User: The target is an acyl carrier protein from Beggiatoa: MSLTADDVLHTLNLLLKPEGIVLDPKKLHYQIVGDLFEEHDAGDEFVGQVLRQYQIKPQGWLEVDTIQELIDFIVQEKNTTHT

The starting antibody Fv, numbered sequentially along each chain, is: VH: QVQLVQSGAEVKKPGSSVKVSCKASGGDFSTQEIGWVRQAPGQGLEWVGSVRPIFGKTNYARKFQGRVTITADKSSNIAYMELTSLRFEDTAVYYCARVRRFYRITPDGVHRAFTLVWGQGTTVTVSS VL: QSALTQPPSASGSPGQSVTISCTGTYNDIGRYNYVSWYQQHAGKVPKLMIFEVSERPSGVPDRFSGSKSGNTASLTVSGLQAEDEADYYCSSYDYSLKRIVFGGGTKLTVL

A model of the two together, with the target as the first chain:
């Protein structure tokens, strides 16, 4: 039940492997999610893919920019008790 | 909520330079995009450019390329816009703005939204 | 020259509806839903009225609505009130330029 940031990073790298992308653990705060892809909507599809992998359905808008922010959101969401 | 506080009004001569500051409070400054928008008297809003502090990466509108430099100091949470070779036409209110990005998750897909959170504006007057 | 084209003025009487258009290209309006609308009263900073074409932020009355068809976005103000007299700007994210672009603004007069 305790999902770690390293667990999420591993999953992101698995999802990015077909694109030939490997995330640098030391650059996650620098890496804008949308900058991973030249096509603007490819970043949107990637975020959707990640959230489906973790069965996360945010209510309304999800505000993230960087890979580290995406990881932190997933870790918090999956480790938080539902009400 | 993120708040943006800008430096005070400036009066400058043609051919000089101006550097306007924008201090951000609240939120995580390093991950935000800070943009600059100007409005000349009686005119519309005009995008000048932006910086992403975490990368130091800039994007300038073509009109300002070569005359504008936008920077960010992550340690103080201050963004700067410097405009050189000032002309009378550069007289305007200069706003800094946080570019908010959202990902909206829907059954149809994931989409971005872009909105601005505005600073109070800095009046720059270019006169001889 | 503004990247997005708006009429320079619009007018209506109290209680009527007014629609302000914003025309761009496929790269800034047509492909994605990045259009926002800002209201600016004289001497004030712009206020967000609509984002993502049709979404209202909290506190914006439902008489403000937005829509899009092709490369043209529209802001409709129904039940027009005196305080609606202001300048209105559309904006969008231009996908190819990777930056925000604005319309030239529309001065809305309440008669």
């Amino acid at each position: 039940m305790s999902l770690t940031a390293d667990d999420v990073l591993h999953t992101l790298n698995l999802l990015l492997k077909p694109e030939g992308i490997v995330l640098d653990p030391k650059k996650l705060h620098y890496q804008i999610v949308g900058d991973l892809f030249e096509e603007h909507d490819a970043g949107d599809e990637f975020v959707g893919q990640v959230l489906r992998q973790y069965q996360i359905k945010p209510q309304g808008w999800l505000e993230v920019d960087t890979i580290q922010e995406l990881i932190d959101f997933i870790v918090q969401e999956k480790n938080t008790t539902h009400t | 909520q993120v708040q943006l506080v800008q430096s005070g009004a400036e009066v400058k001569k043609p051919g000089s330079s101006v550097k306007v500051s924008c201090k951000a409070s609240g939120g995580d400054f390093s991950t935000q995009e800070i943009g600059w928008v100007r409005q000349a008297p009686g005119q519309g809003l005009e995008w000048v450019g932006s910086v992403r502090p975490i990368f130091g990466k800039t994007n300038y509108a073509r009109k300002f390329q070569g005359r504008v430099t936008i920077t960010a100091d992550k340690s103080s949470n201050i963004a700067y816009m410097e405009l050189t070779s000032l002309r009378f036409e550069d007289t305007a209110v200069y706003y800094c703005a946080r570019v908010r990005r959202f990902y909206r998750i829907t059954p149809d897909g994931v989409h971005r939204a872009f909105t601005l959170v505005w600073g109070q504006g800095t009046t720059v007057t270019v006169s001889s | 020259q503004s990247a997005l084209t708006q009429p320079p003025s619009a007018s209506g009487s109290p209680g009527q509806s007014v629609t302000i258009s914003c025309t761009g290209t496929y790269n800034d309006i047509g492909r994605y839903n990045y259009v926002s609308w800002y209201q600016q009263h004289a001497g004030k900073v712009p206020k967000l009225m609509i984002f993502e074409v049709s979404e209202r932020p909290s506190g914006v009355p439902d008489r403000f609505s937005g829509s899009k068809s092709g490369n043209t976005a529209s802001l409709t103000v129904s039940g027009l009130q005196a305080e609606d007299e202001a300048d209105y700007y559309c904006s969008s994210y231009d996908y190819s330029l990777k930056r925000i672009v604005f319309g030239g603004g529309t001065k809305l007069t309440v008669l």

Reply: Every structure and effect here is computed by structure prediction, not measured.

User: What does heavy-chain Y103P do?

Reply: It underperforms in silico. Neither it nor the starting design docks convincingly, so contacts cannot explain the cost of this CDR-H3 proline.

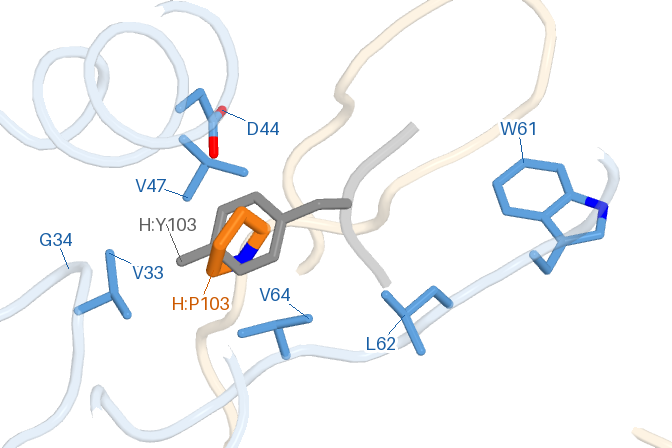
Heavy-chain Y103P (old side chain gray, new orange) is shown with target D44, V47 and L62 (blue). These views use one predicted model apiece and draw its polar contacts as dashes; the text counts only contacts that most of the models share.

User: And heavy-chain F102S+Y103L+V110L?

Reply: Computed binding holds level, so the start remains the template. In this variant's CDR-H3, S102 grazes target D65, L103 meets target V33 and V47, and L110 meets target D44 and V47, without any net benefit.

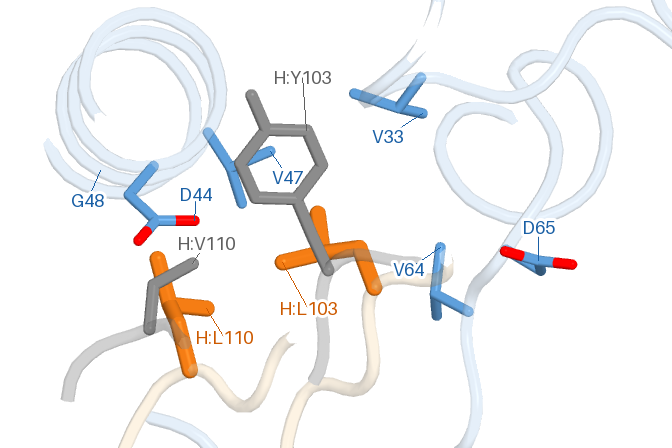
Heavy-chain Y103L+V110L appears near target V33, D44 and V47, with the old binder overlaid on the new pose.

User: What about light-chain Y32N?

Reply: The prediction hardly moves. The CDR-L1 asparagine finds no lasting partner on the target.

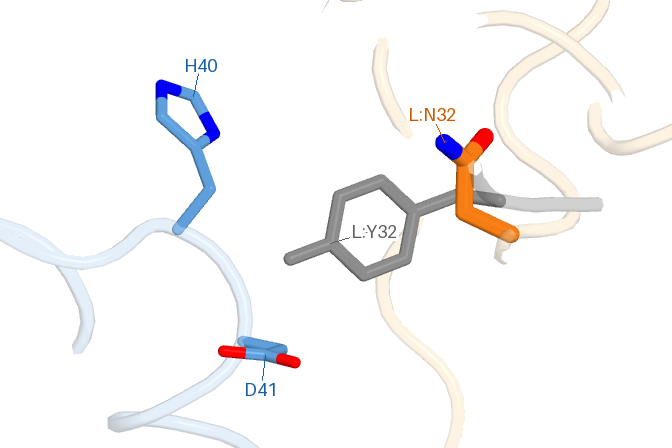
Light-chain Y32N is drawn with target H40 and D41.

User: How does heavy-chain F102L fare?

Reply: It outperforms the start in silico and becomes the template. The complex now has a credible pose, with L102 against target W61 and E63. Leucine may fit beside the tryptophan more easily than a rigid phenyl ring does.

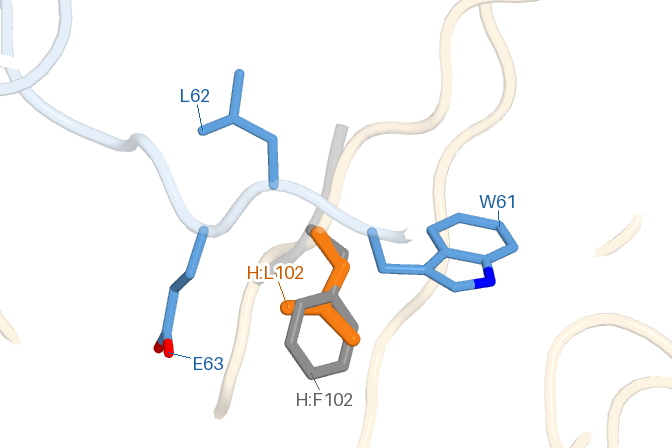
Heavy-chain F102L is shown with target W61, L62 and E63.

User: And heavy-chain I54K?

Reply: It ties with the template in silico and is not kept. This CDR-H2 position loses its packing against target Y30, while heavy-chain K57 gains a salt bridge to target D35, perhaps compensating.

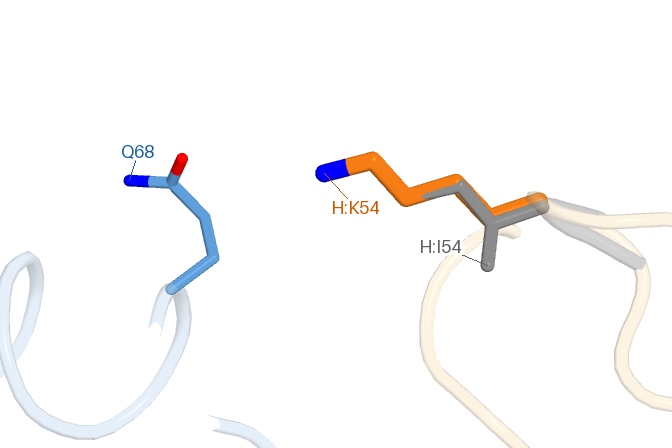
Heavy-chain I54K appears with target Q68, the old binder overlaid on the new pose.

User: What about heavy-chain D28P+F55V with light-chain Y34I?

Reply: Computed binding stays about the same. Heavy-chain position 28 remains unengaged, and V55 keeps the contact with target Y30. Light-chain position 34 loses its hydrogen bond and packing with target H40. Gains elsewhere may offset that, including the salt bridge from heavy-chain K57 and a backbone hydrogen bond between heavy-chain R101 and target V64.

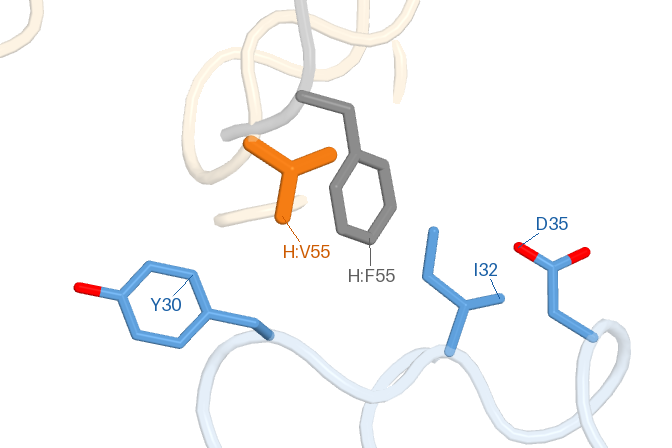
Heavy-chain F55V is drawn with target Y30, I32 and D35.

User: And heavy-chain I54L?

Reply: It is neutral in silico. Like lysine, leucine lets go of target Y30, suggesting that this contact contributes little.

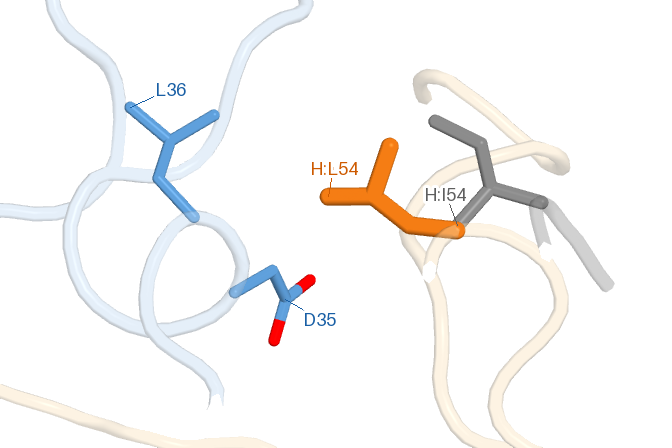
Heavy-chain I54L appears with target D35 and L36, the old binder overlaid on the new pose.

User: What does heavy-chain F55L+I105A+R112V do?

Reply: Computed binding goes up sharply, making this the template. Heavy-chain L55 leaves target Y30, while the smaller A105 still reaches target L51 and P58. Heavy-chain V112 rests against target D44 without arginine's salt bridge, and heavy-chain R101 now pairs with that aspartate. Heavy-chain V110 shifts from target D44 to G48.

Smaller side chains may let CDR-H3 settle better, even though heavy-chain D28 approaches the like charge of target E69. No single substitution can be credited.

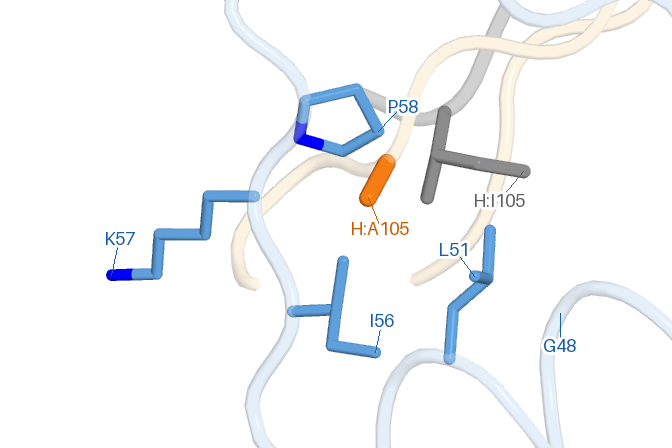
Heavy-chain I105A is shown with target L51 and P58.

User: How about heavy-chain R100I+A113E with light-chain F51V?

Reply: This variant underperforms badly in silico and has no reliable pose. In the template, heavy-chain R100 forms a salt bridge with target E63, while heavy-chain A113 and light-chain framework F51 lie against target W61. Removing the bridge, adding an acid near an acidic surface and shrinking an aromatic contact could each contribute.

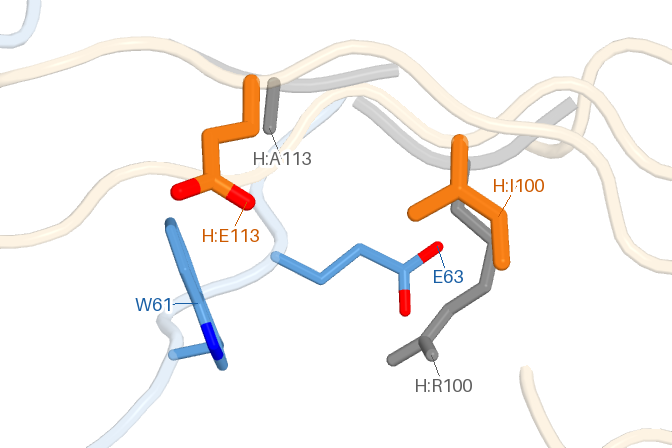
Heavy-chain R100I+A113E is drawn with target W61 and E63.

User: And heavy-chain T31M+Y103L with light-chain Y95D?

Reply: Computed binding goes down steeply. Heavy-chain position 31, in CDR-H1, moves from target T66 to H29. Heavy-chain L103 retains target V47 and the backbone hydrogen bond to target L62, but loses tyrosine's hydrogen bond to target D44 and its packing there and on V64.

Light-chain D95, in CDR-L3, hydrogen-bonds to target H40 but gives up target D41 and D44. Losing two hydroxyl donors and adding negative charge near these acids plausibly hurts, though the effects cannot be separated.

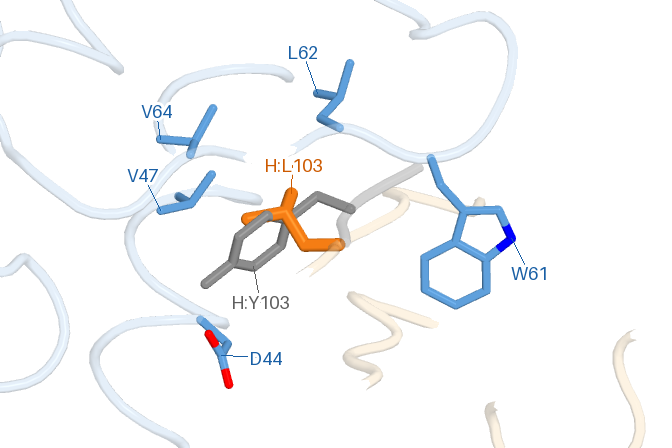
Heavy-chain Y103L is shown with target D44, V47, L62 and V64.

User: What about light-chain K98R?

Reply: It makes no real difference in silico. The CDR-L3 lysine has no stable contact, and arginine only brushes target H40.

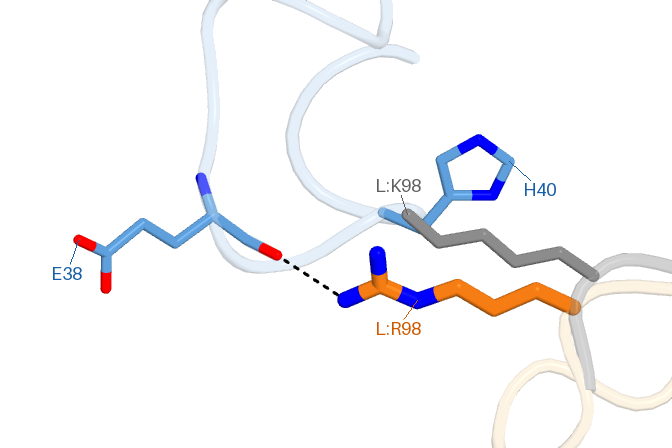
Light-chain K98R appears with target E38 and H40.

User: And heavy-chain V112I?

Reply: It underperforms the template in silico by a wide margin. Both residues sit against target D44, so the contacts do not explain the drop. There may be little room for an extra methyl group.

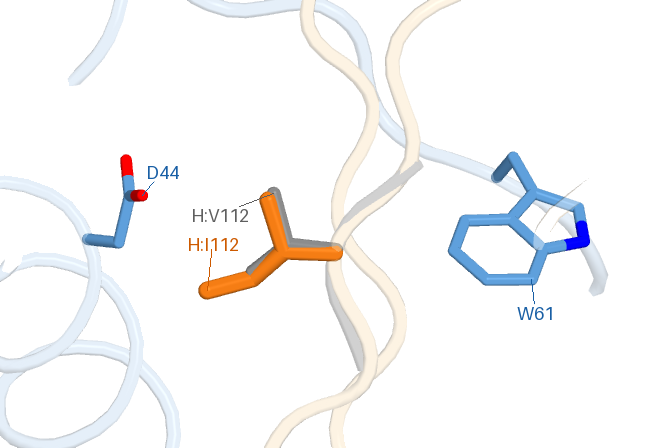
Heavy-chain V112I is drawn with target D44 and W61.

User: How does heavy-chain H111R fare?

Reply: Computed binding goes up, and the substitution joins the template. Histidine and arginine both lie against target W61, so no new contact accounts for it. Arginine may offer a better cation–π interaction with the indole, and its charge suits an acidic target.

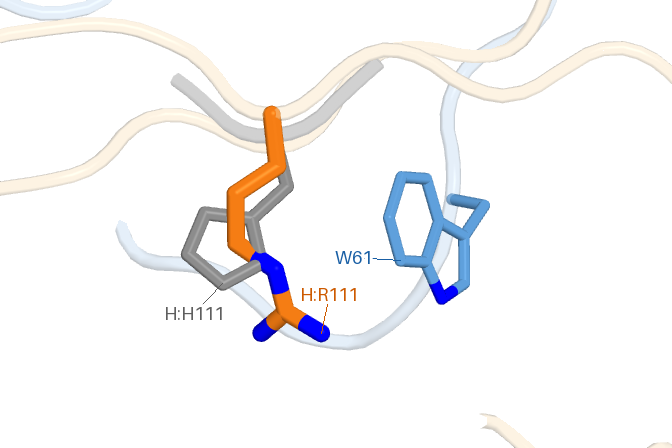
Heavy-chain H111R is shown with target W61.

User: What about heavy-chain V110G with light-chain Y32R+Y95F?

Reply: Computed binding falls a long way. Heavy-chain G110 nearly loses valine's contact with target G48, and heavy-chain R104 leaves target P58. Light-chain R32 trades tyrosine's packing on target H40 and hydrogen bond to target D41 for salt bridges to D41 and E45. Light-chain F95 touches target H40 and D41, and light-chain R31 gains bridges to target E39 and D41.

The added charge pairs apparently cannot make up for lost packing or a floppier CDR-H3, though the cause is not isolated.

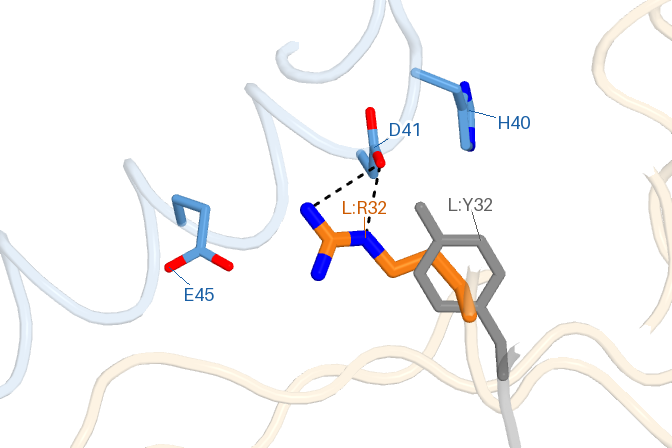
Light-chain Y32R appears with target H40, D41 and E45.

User: And light-chain K98R on this template?

Reply: The prediction is again level. The previously unengaged position now rests against target H40, but light-chain Y32 loses that contact, which suggests an even exchange.

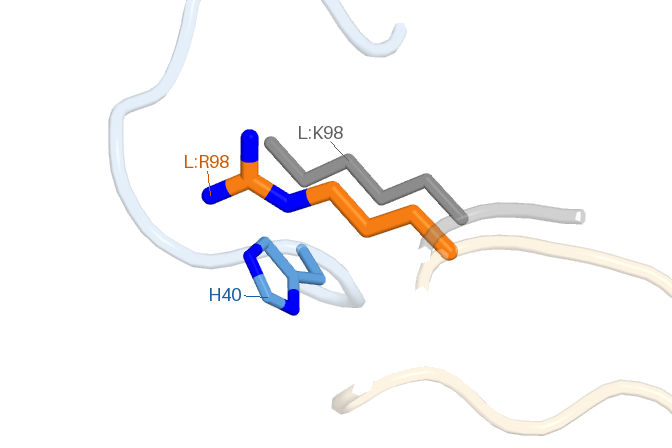
Light-chain K98R is drawn with target H40.

User: What does heavy-chain R104G do?

Reply: It matches the template in silico and is not kept. Arginine's packing against target P58 and W61 dwindles to a faint touch on G60 and W61. Heavy-chain A105 moves from target L51 to K57, and light-chain Y32 and Y93 leave target H40. Light-chain Y95 may compensate by meeting target D41 and hydrogen-bonding to target D44.

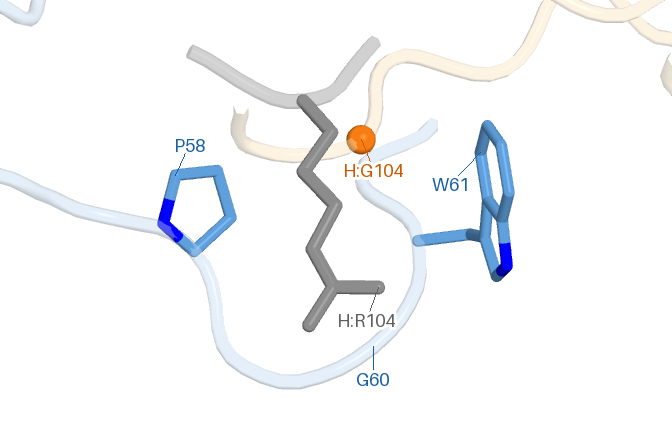
Heavy-chain R104G is shown with target P58, G60 and W61.

User: And light-chain Y95F alone?

Reply: Computed binding is essentially unchanged. Either ring lies against target H40, so the hydroxyl seems dispensable here. This points to heavy-chain V110G, light-chain Y32R or a combined effect as the source of the earlier drop.

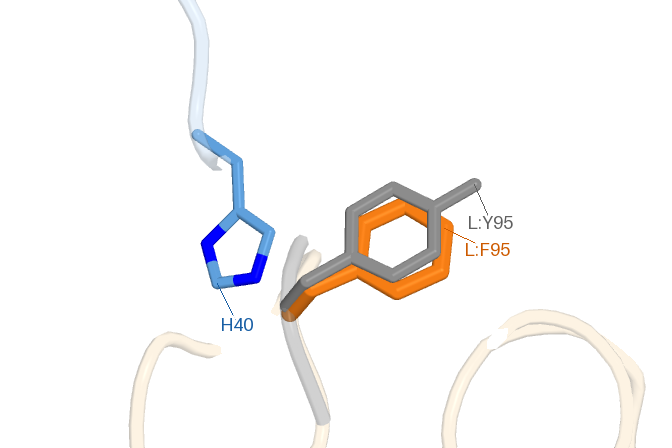
Light-chain Y95F appears with target H40.

User: Which design is best overall?

Reply: The one carrying heavy-chain F55L+F102L+I105A+H111R+R112V, which far outperforms the start in silico and has a confidently predicted interface: VH: QVQLVQSGAEVKKPGSSVKVSCKASGGDFSTQEIGWVRQAPGQGLEWVGSVRPILGKTNYARKFQGRVTITADKSSNIAYMELTSLRFEDTAVYYCARVRRLYRATPDGVRVAFTLVWGQGTTVTVSS VL: QSALTQPPSASGSPGQSVTISCTGTYNDIGRYNYVSWYQQHAGKVPKLMIFEVSERPSGVPDRFSGSKSGNTASLTVSGLQAEDEADYYCSSYDYSLKRIVFGGGTKLTVL

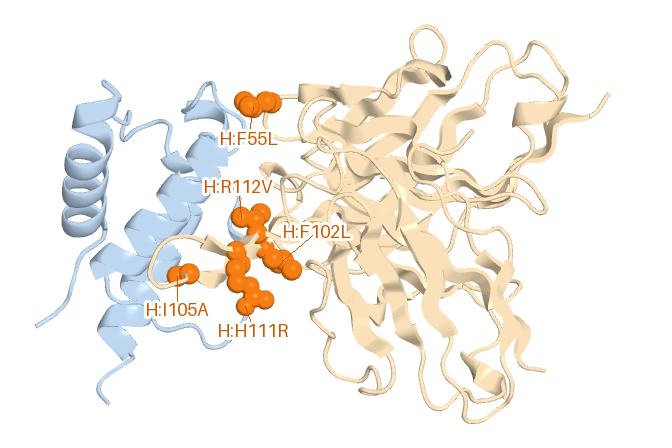
The whole complex shows the target in pale blue and the binder in pale orange, with substituted side chains as orange spheres.

User: What does this target want from a binder?

Reply: The predictions favor a CDR-H3 that packs around target W61 while presenting positive charges to nearby acids. Heavy-chain L102, R111 and A113 and light-chain F51 surround that tryptophan. Heavy-chain R98 and R100 pair with target E63, R101 with target D44, and, from CDR-H2, R52 and K57 with target D65 and D35.

Along the target helix from D44 to L51, they favor heavy-chain Y103 and compact nonpolar residues at heavy-chain 105, 110 and 112. Near target H40 and D41, they favor light-chain aromatics: Y32, and tyrosine or phenylalanine at 95. Heavy-chain 54 and 104 and light-chain 98 tolerate the substitutions tried.

They disfavor isoleucine at heavy-chain 112 and, in the starting design, proline at heavy-chain 103. With less certainty, since the substitutions come in groups, they also disfavor removing heavy-chain R100, adding acids near the target's acidic patches, and giving up close packing for more salt bridges.